# Shaping a minibinder for the SET domain of SETD7

The target is the SET domain of the histone-lysine N-methyltransferase SETD7 from Halocynthia roretzi.

Target sequence: ELVYAAPSKIPNAGEGLYAKCDVDQDTVMAFYNGVRLKQDEVENRDWSQNSNTISLTDDIAIDVPEEYVSTDNYCASLGHKVNHSFDPNCRYDIYQHPRFGFIKCVRTIRGVSEGDELTVHYT

The starting binder has 68 residues and three helices: SEKEELLRKLEKLAEEAGKKLNKKRIYPLAKYVLQVRAEYREKIKNSDDPEYEYKEFKRIIDEILRNA

The two are predicted to dock like this:
């Protein structure tokens, strides 16, 4: 376990993810997994419901169900807790999980120190 | 009032941006729009210069959309 959830240092961002130890560049820190939805289904609902959704392919998105958004009960997936920065230390990346298949992950783009908040440039 | 008008403009701009990002399937940026909206609602309500705060909000939203 390389991360922990705690209140974000970013205003109005709620919780964020933090590094438990020093890690090198290109380290997978968290998974972004959830329910697979068709992109049409996601487009047809209110845009504010899609804040914990991420595209996977042209046809499929991954969504974290509302009941798991604010909790660590969705223990195999914490990627939705990573907040945005214009000067990030991580990126979203494709990951081939041995059990879940293709998902997204949060991967470092530079060295990260213990206690640093993990951030991604949202795209 | 001035603050109420600026808050109405903020809500409209955020809604337009969120819908545009949703159409492009850039869903994490829609989350960021919600966070920025929450921040600037409070800044406008509490500011001695609410027009400056609205202009900063607009600048951020424009940057989000430029990079989308």
């Amino acid at each position: 376990e390389l991360v922990y959830a705690a209140p974000s240092k970013i205003p109005n961002a709620g919780e964020g993810l933090y590094a438990k130890c020093d890690v090198d560049q290109d380290t997978v820190m968290a998974f972004y997994n959830g329910v697979r939805l068709k992109q049409d289904e996601v487009e047809n609902r209110d845009w504010s419901q899609n804040s914990n959704t991420i595209s996977l392919t042209d046809d499929i998105a991954i969504d974290v169900p509302e009941e798991y958004v604010s909790t660590d009960n969705y223990c195999a997936s914490l990627g939705h807790k990573v907040n945005h920065s214009f000067d990030p230390n991580c990126r979203y990346d494709i990951y081939q999980h041995p059990r879940f298949g293709f998902i997204k992950c949060v991967r470092t783009i530079r060295g990260v120190s213990e206690g640093d908040e993990l951030t991604v440039h949202y795209t | 009032s001035e603050k109420e008008e600026l808050l109405r403009k903020l809500e409209k701009l955020a809604e337009e941006a969120g819908k545009k990002l949703n159409k492009k399937r850039i869903y994490p940026l829609a989350k960021y729009v919600l966070q920025v909206r929450a921040e600037y609602r409070e800044k406008i309500k509490n500011s001695d210069d609410p027009e400056y705060e609205y202009k900063e909000f607009k600048r951020i939203i424009d940057e989000i959309l430029r990079n989308a």

The site on the target combines aromatic residues (W47, F86, Y92, Y122) with polar ones, including Q39, E43, N50 to T53 and N12. All structures and outcomes here come from computational prediction, and none has been tested experimentally.

## 1. Y27→L and K31→Y

What happens when the binder's second helix takes Y27→L and K31→Y?

Result: The design scores far below the start, with no reliable pose. Binder Y27 normally hydrogen-bonds to target Q39 and rests against V42, N50, T53 and I54, while binder K31 bonds to the target's H80 backbone. Either loss could matter.

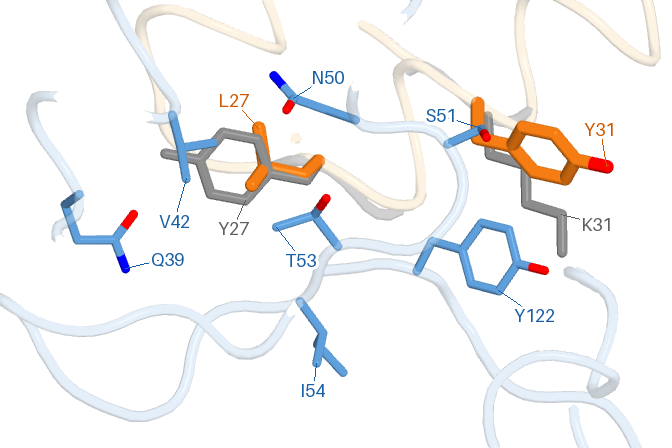
Y27→L and K31→Y, with old side chains gray, new ones orange and target residues, including Q39 and Y122, blue. The close-ups each come from a single predicted structure, whose polar contacts are dashed; the text counts only contacts that most of the models share.

## 2. A30→Y and V33→I

Does added bulk from A30→Y and V33→I help?

Result: The pair is predicted to be deleterious. The tyrosine reaches target S48 as well as W47, but the isoleucine loses valine's contact with W47, and binder P28 leaves target Y92.

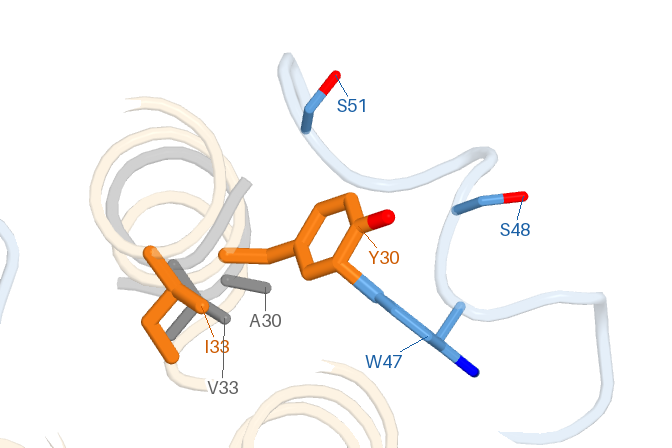
A30→Y and V33→I beside target W47, S48 and S51.

## 3. Y27→Q and P28→H

How do the more polar Y27→Q and P28→H fare?

Result: They are predicted to be very damaging, and the binder cannot be placed confidently. Removing tyrosine's broad packing, or proline's fit against target Y92 and Y122, may be responsible.

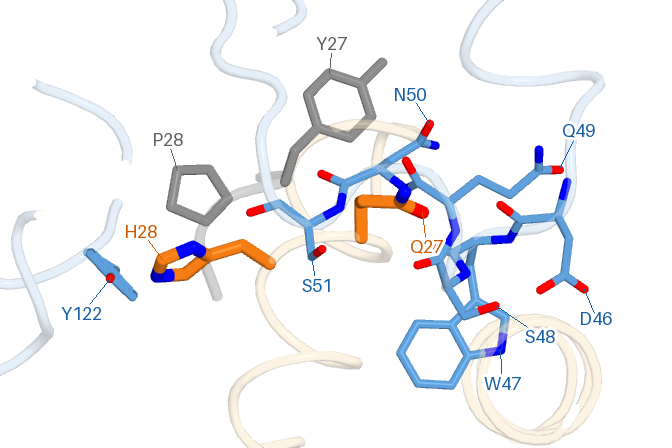
Y27→Q and P28→H overlaid on the earlier pose, near target N50 and Y122.

## 4. E39→L

What does removing a binder charge with E39→L do?

Result: The modelled interaction gets stronger, and the substitution is kept. Glutamate only grazes target P11 and N12, whereas leucine packs against both, and binder A38 gains a backbone hydrogen bond to N12. A nonpolar side chain probably suits this loop's surface better.

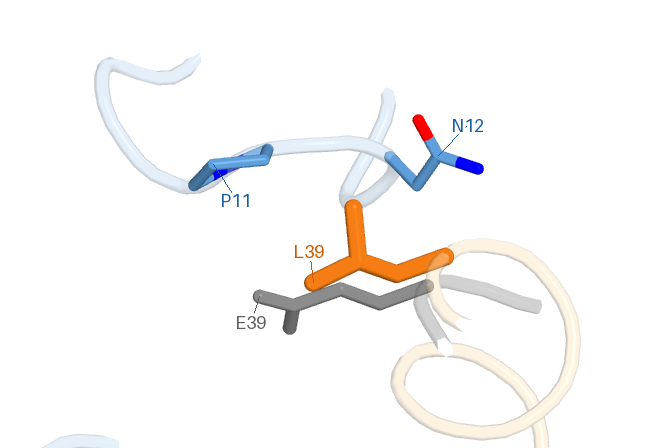
E39→L beside target P11 and N12.

## 5. E15→D and L34→Y

What about a shorter acid and a new ring, E15→D and L34→Y?

Result: This scores below the best design so far. Aspartate keeps the hydrogen bond to target W47 but stops packing against it. Tyrosine touches W47 but loses leucine's contact with target S48.

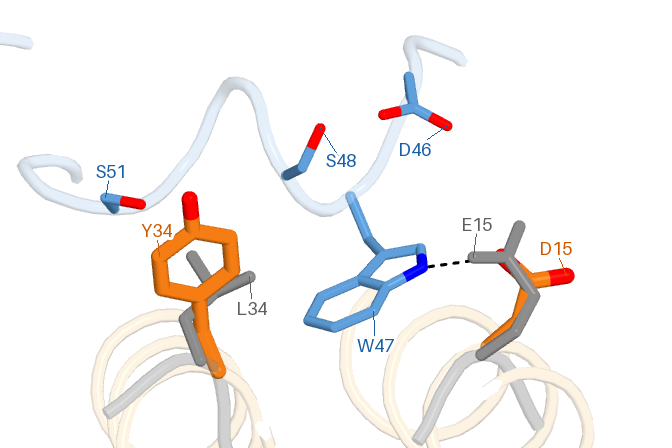
L34→Y and E15→D near target D46, W47 and S48.

## 6. E15→D and L34→K

And if E15→D comes with L34→K?

Result: The pair is predicted to be beneficial, and both carry forward. Lysine preserves packing against target W47 and S48 while adding hydrogen bonds to S51 and the S48 backbone. Only position 34 differs from design 5, so lysine outperforms tyrosine, probably by combining a nonpolar stem with a hydrogen-bonding tip.

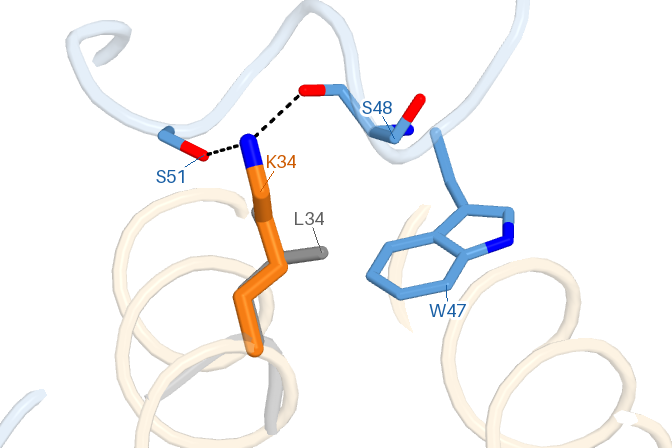
L34→K beside target W47, S48 and S51.

## 7. K19→M and K31→L

Can two lysines turn nonpolar, through K19→M and K31→L?

Result: The design scores far lower and has no dependable pose. Leucine cannot make lysine's bond to the target's H80 backbone. Binder K19 only brushes target W47, but either substitution could be responsible.

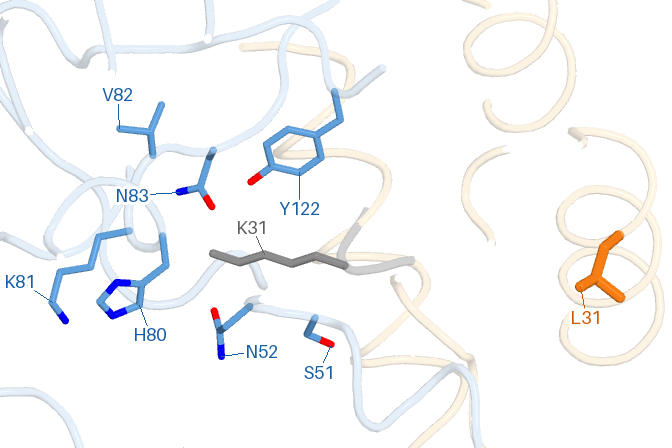
K31→L overlaid on the earlier pose, near target S51, H80 and Y122.

## 8. A14→V and L29→D

What follows from A14→V and L29→D?

Result: The binder is predicted to bind more weakly. Yet valine gains packing against target W47, and aspartate bonds to target T123 while still touching Y122. These contacts do not explain the decline; partly burying a charge might.

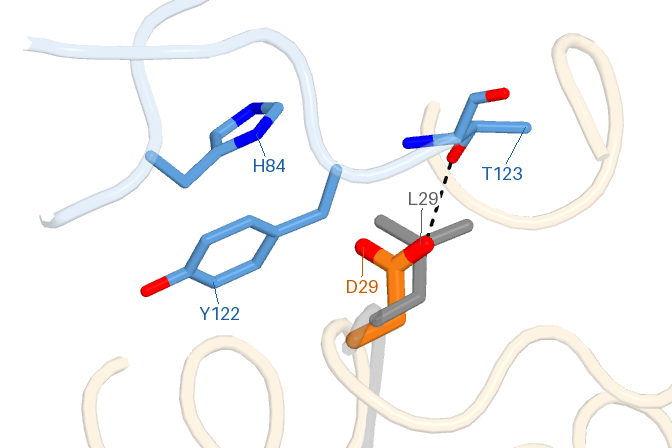
L29→D near target H84, Y122 and T123.

## 9. N22→M and L39→F

Do the larger, nonpolar N22→M and L39→F suit the site?

Result: The modelled interaction gets much weaker. Methionine gives up asparagine's hydrogen bonds to target N50 and the E43 and R45 backbones, a plausible cost. Phenylalanine touches target P11 instead of N12.

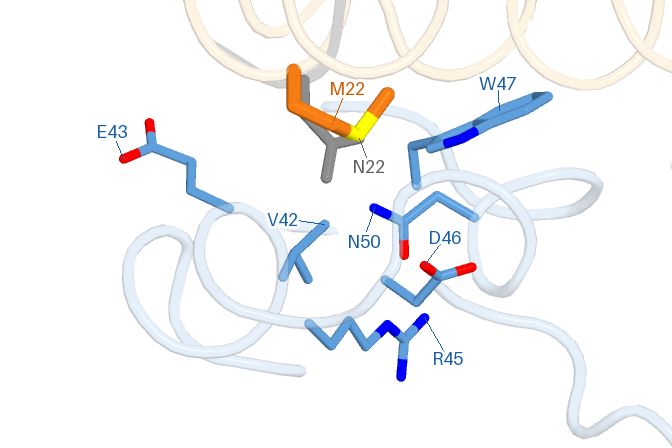
N22→M among target E43, R45, W47 and N50.

## 10. D15→L and A38→E

Suppose one acid goes and another arrives: how do D15→L and A38→E fare?

Result: Together they are predicted to be deleterious. Leucine trades the hydrogen bond to target W47 for packing, and glutamate, like alanine, hardly reaches target N12. Binder N22 and Q35 also lose hydrogen bonds.

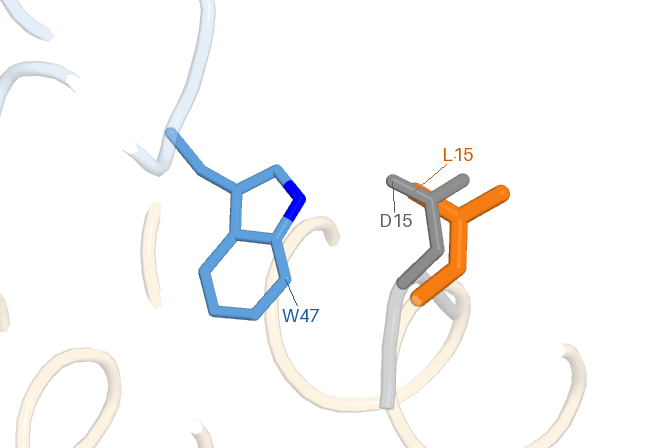
D15→L beside target W47.

## 11. R25→M and K34→R

What is the effect of R25→M with K34→R?

Result: Predicted binding is much weaker. Methionine loses the salt bridge to target E43 and a bond to the D58 backbone. The new arginine still bonds to target S51, but not to the S48 backbone. Both losses may contribute.

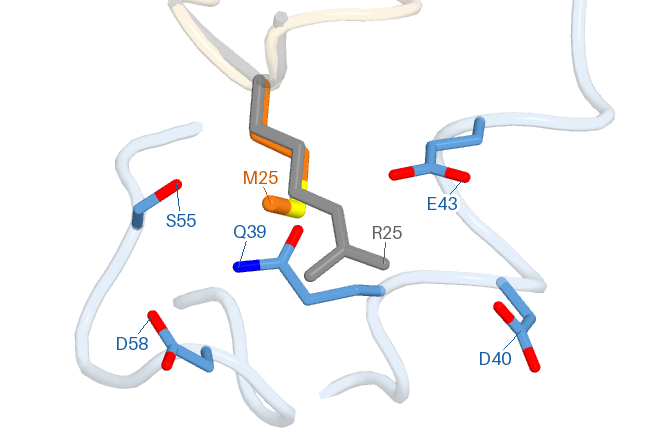
R25→M near target Q39, E43, S55 and D58.

## 12. Y27→R and A38→R

How does the site receive two arginines, Y27→R and A38→R?

Result: They score far below the best design so far. Binder R27 gains a salt bridge to target E43, and binder R38 bonds to the target's N12 backbone. However, binder R25 and P28 lose contacts with target S55 and Y92, so the new bonds may come at the expense of neighbouring fit.

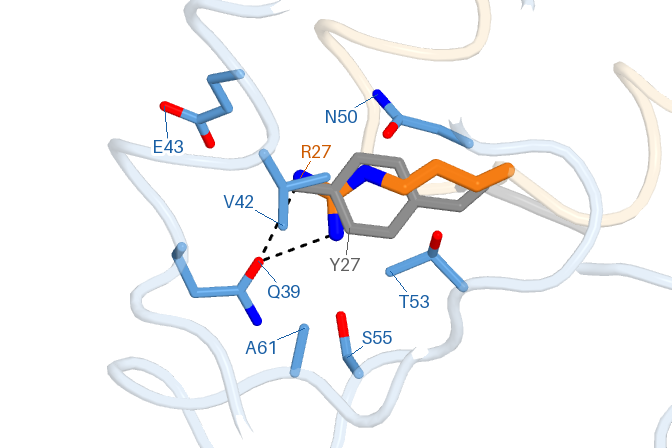
Y27→R among target Q39, V42, E43 and T53.

## 13. K31→L and Q35→T

What if K31→L is paired with Q35→T?

Result: The modelled interaction weakens. Leucine loses the bond to the target's H80 backbone and the packing against Y122, while threonine exchanges target A13 and N83 for N12. A pose survives, suggesting that K19→M contributes to the larger drop in design 7.

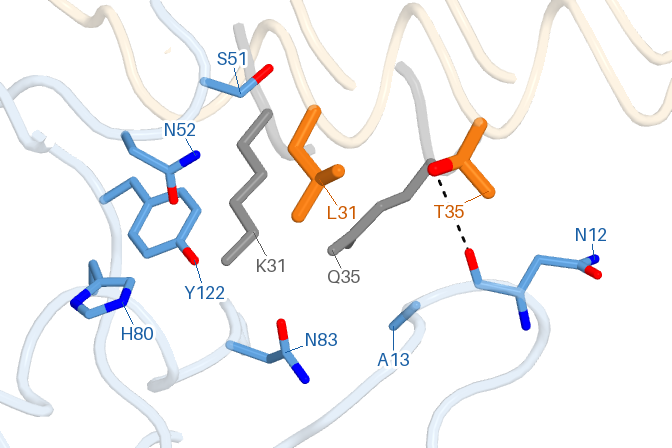
K31→L and Q35→T near target N12, H80, N83 and Y122.

## 14. N22→Q and K58→E

Do a longer amide and a reversed charge, N22→Q and K58→E, make a difference?

Result: They are predicted to be damaging. Glutamine keeps asparagine's bonds and adds one to the target's W47 backbone, while binder position 58 makes no lasting contact either way. Binder Q35 loses its bond to target N83, but the contacts offer no clear explanation.

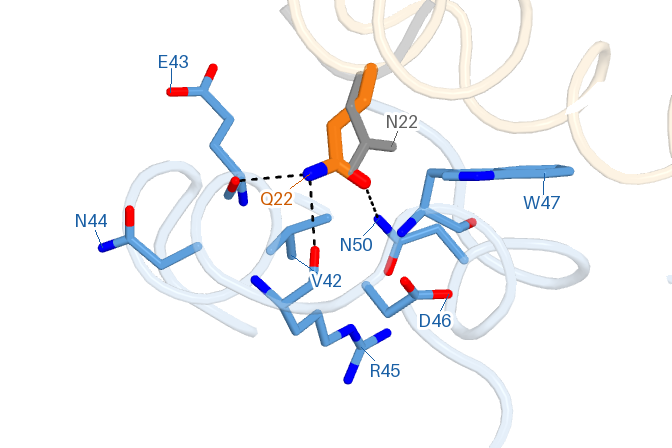
N22→Q among target E43, R45, W47 and N50.

## 15. Y27→W and A30→L

Is there room for Y27→W and A30→L?

Result: The design is predicted to bind more tightly, and both substitutions are kept. Tryptophan retains the bond to target Q39, adds one to S55 and extends its packing to E43 and I54. Leucine reaches beyond target W47 to N50 and S51. Fuller packing probably helps, though the credit cannot be divided.

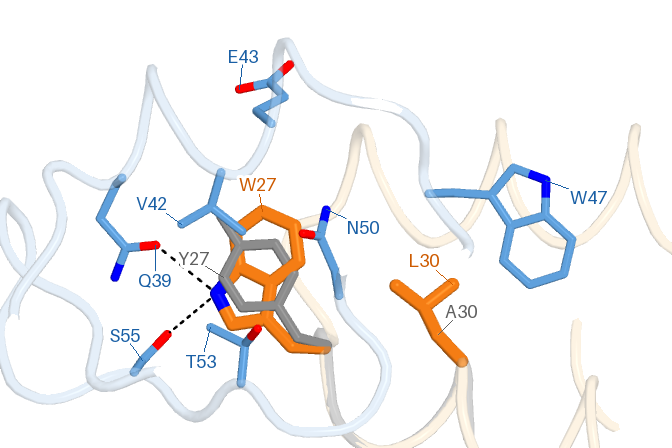
Y27→W and A30→L among target Q39, W47, N50 and S55.

## 16. P28→D

What does P28→D do alone?

Result: It is predicted to be strongly deleterious. Aspartate touches target Y122 but loses Y92, and binder K31 loses its bond to target N52. A charge probably suits this aromatic surface less well than proline's rigid, nonpolar ring.

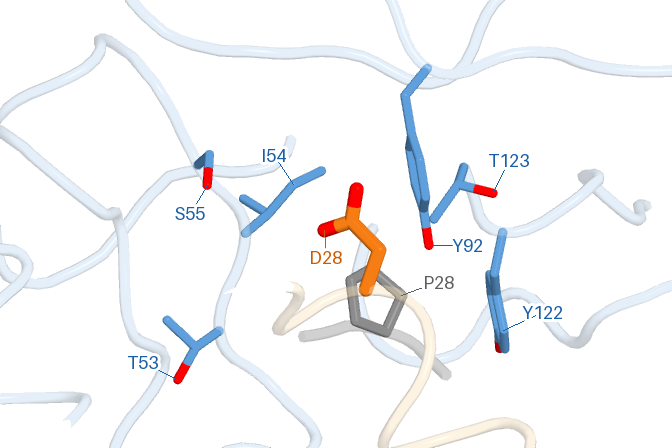
P28→D beside target Y92 and Y122.

## 17. K19→Y and K31→Q

Can the uncharged but polar K19→Y and K31→Q stand in for the lysines?

Result: The design scores far below the best design so far, without a trustworthy pose. Glutamine may fail to reproduce lysine's bonds to target N52 and the H80 backbone, but its effect cannot be separated from the tyrosine's.

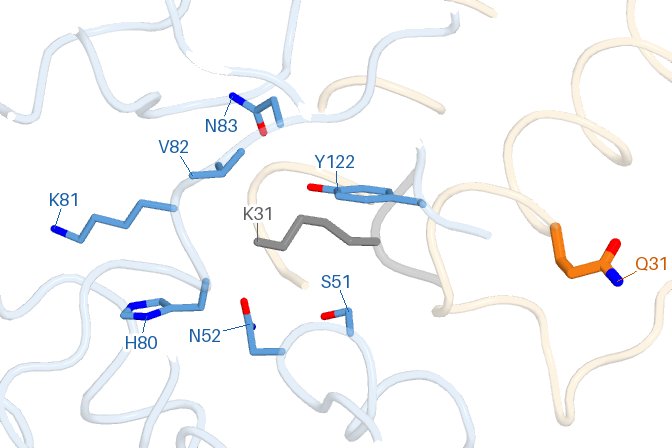
K31→Q overlaid on the earlier pose, near target N52, H80 and Y122.

## 18. K19→I

How does K19→I fare by itself?

Result: It is predicted to be severely damaging, leaving the binder's placement uncertain. Lysine's faint contact with target W47 does not explain this. Since designs with methionine or tyrosine here also lack a reliable pose, its charge may matter.

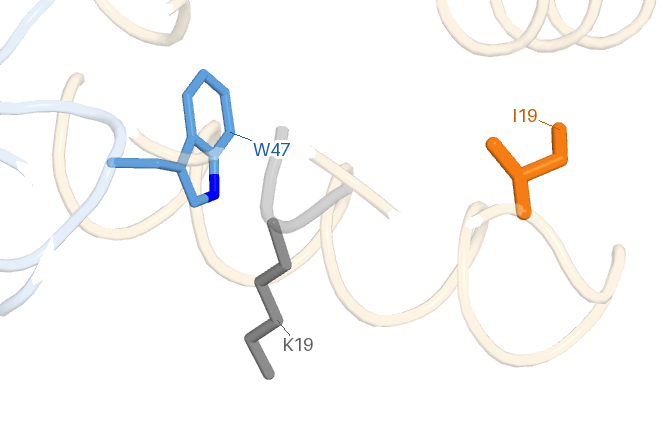
K19→I overlaid on the earlier pose, beside target W47.

## What the target wants from a binder

The best overall is design 15, which carries E15→D, Y27→W, A30→L, L34→K and E39→L. It scores far above the start, and its interface is predicted with confidence.

Final sequence: SEKEELLRKLEKLADEAGKKLNKKRIWPLLKYVKQVRALYREKIKNSDDPEYEYKEFKRIIDEILRNA

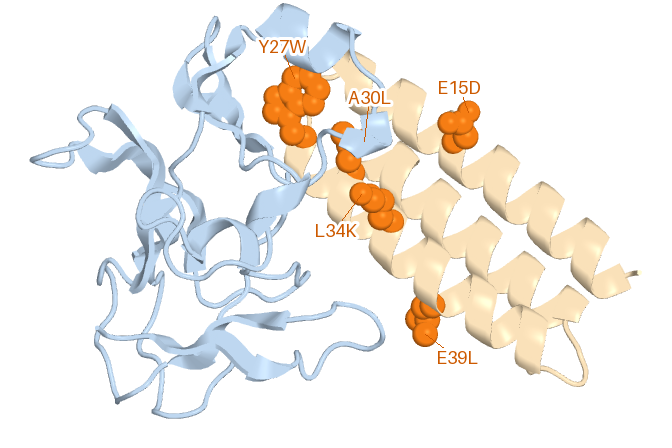
The final complex, with the target pale blue, the binder pale orange and side chains that differ from the start as orange spheres.

The predictions favor an interface built on the binder's second helix. There they favor a large aromatic that can hydrogen-bond at 27, together with leucine at 30, and proline at 28 against target Y92 and Y122. Lysines at binder positions 31 and 34 both pack and reach target backbone oxygens, while leucine at binder position 39 suits the loop around target N12.

Outside that helix, they favor keeping the binder's hydrogen-bonding acid at 15, lysine at 19, asparagine at 22, and arginine at 25 for its salt bridge to target E43.

The clearest substitutions to avoid are P28→D and K19→I, each predicted to be very damaging alone. Paired substitutions also argue, less directly, against removing the binder's aromatic ring at 27, placing an acid at 29 or replacing lysine at 31. Extra contacts alone do not guarantee stronger predicted binding.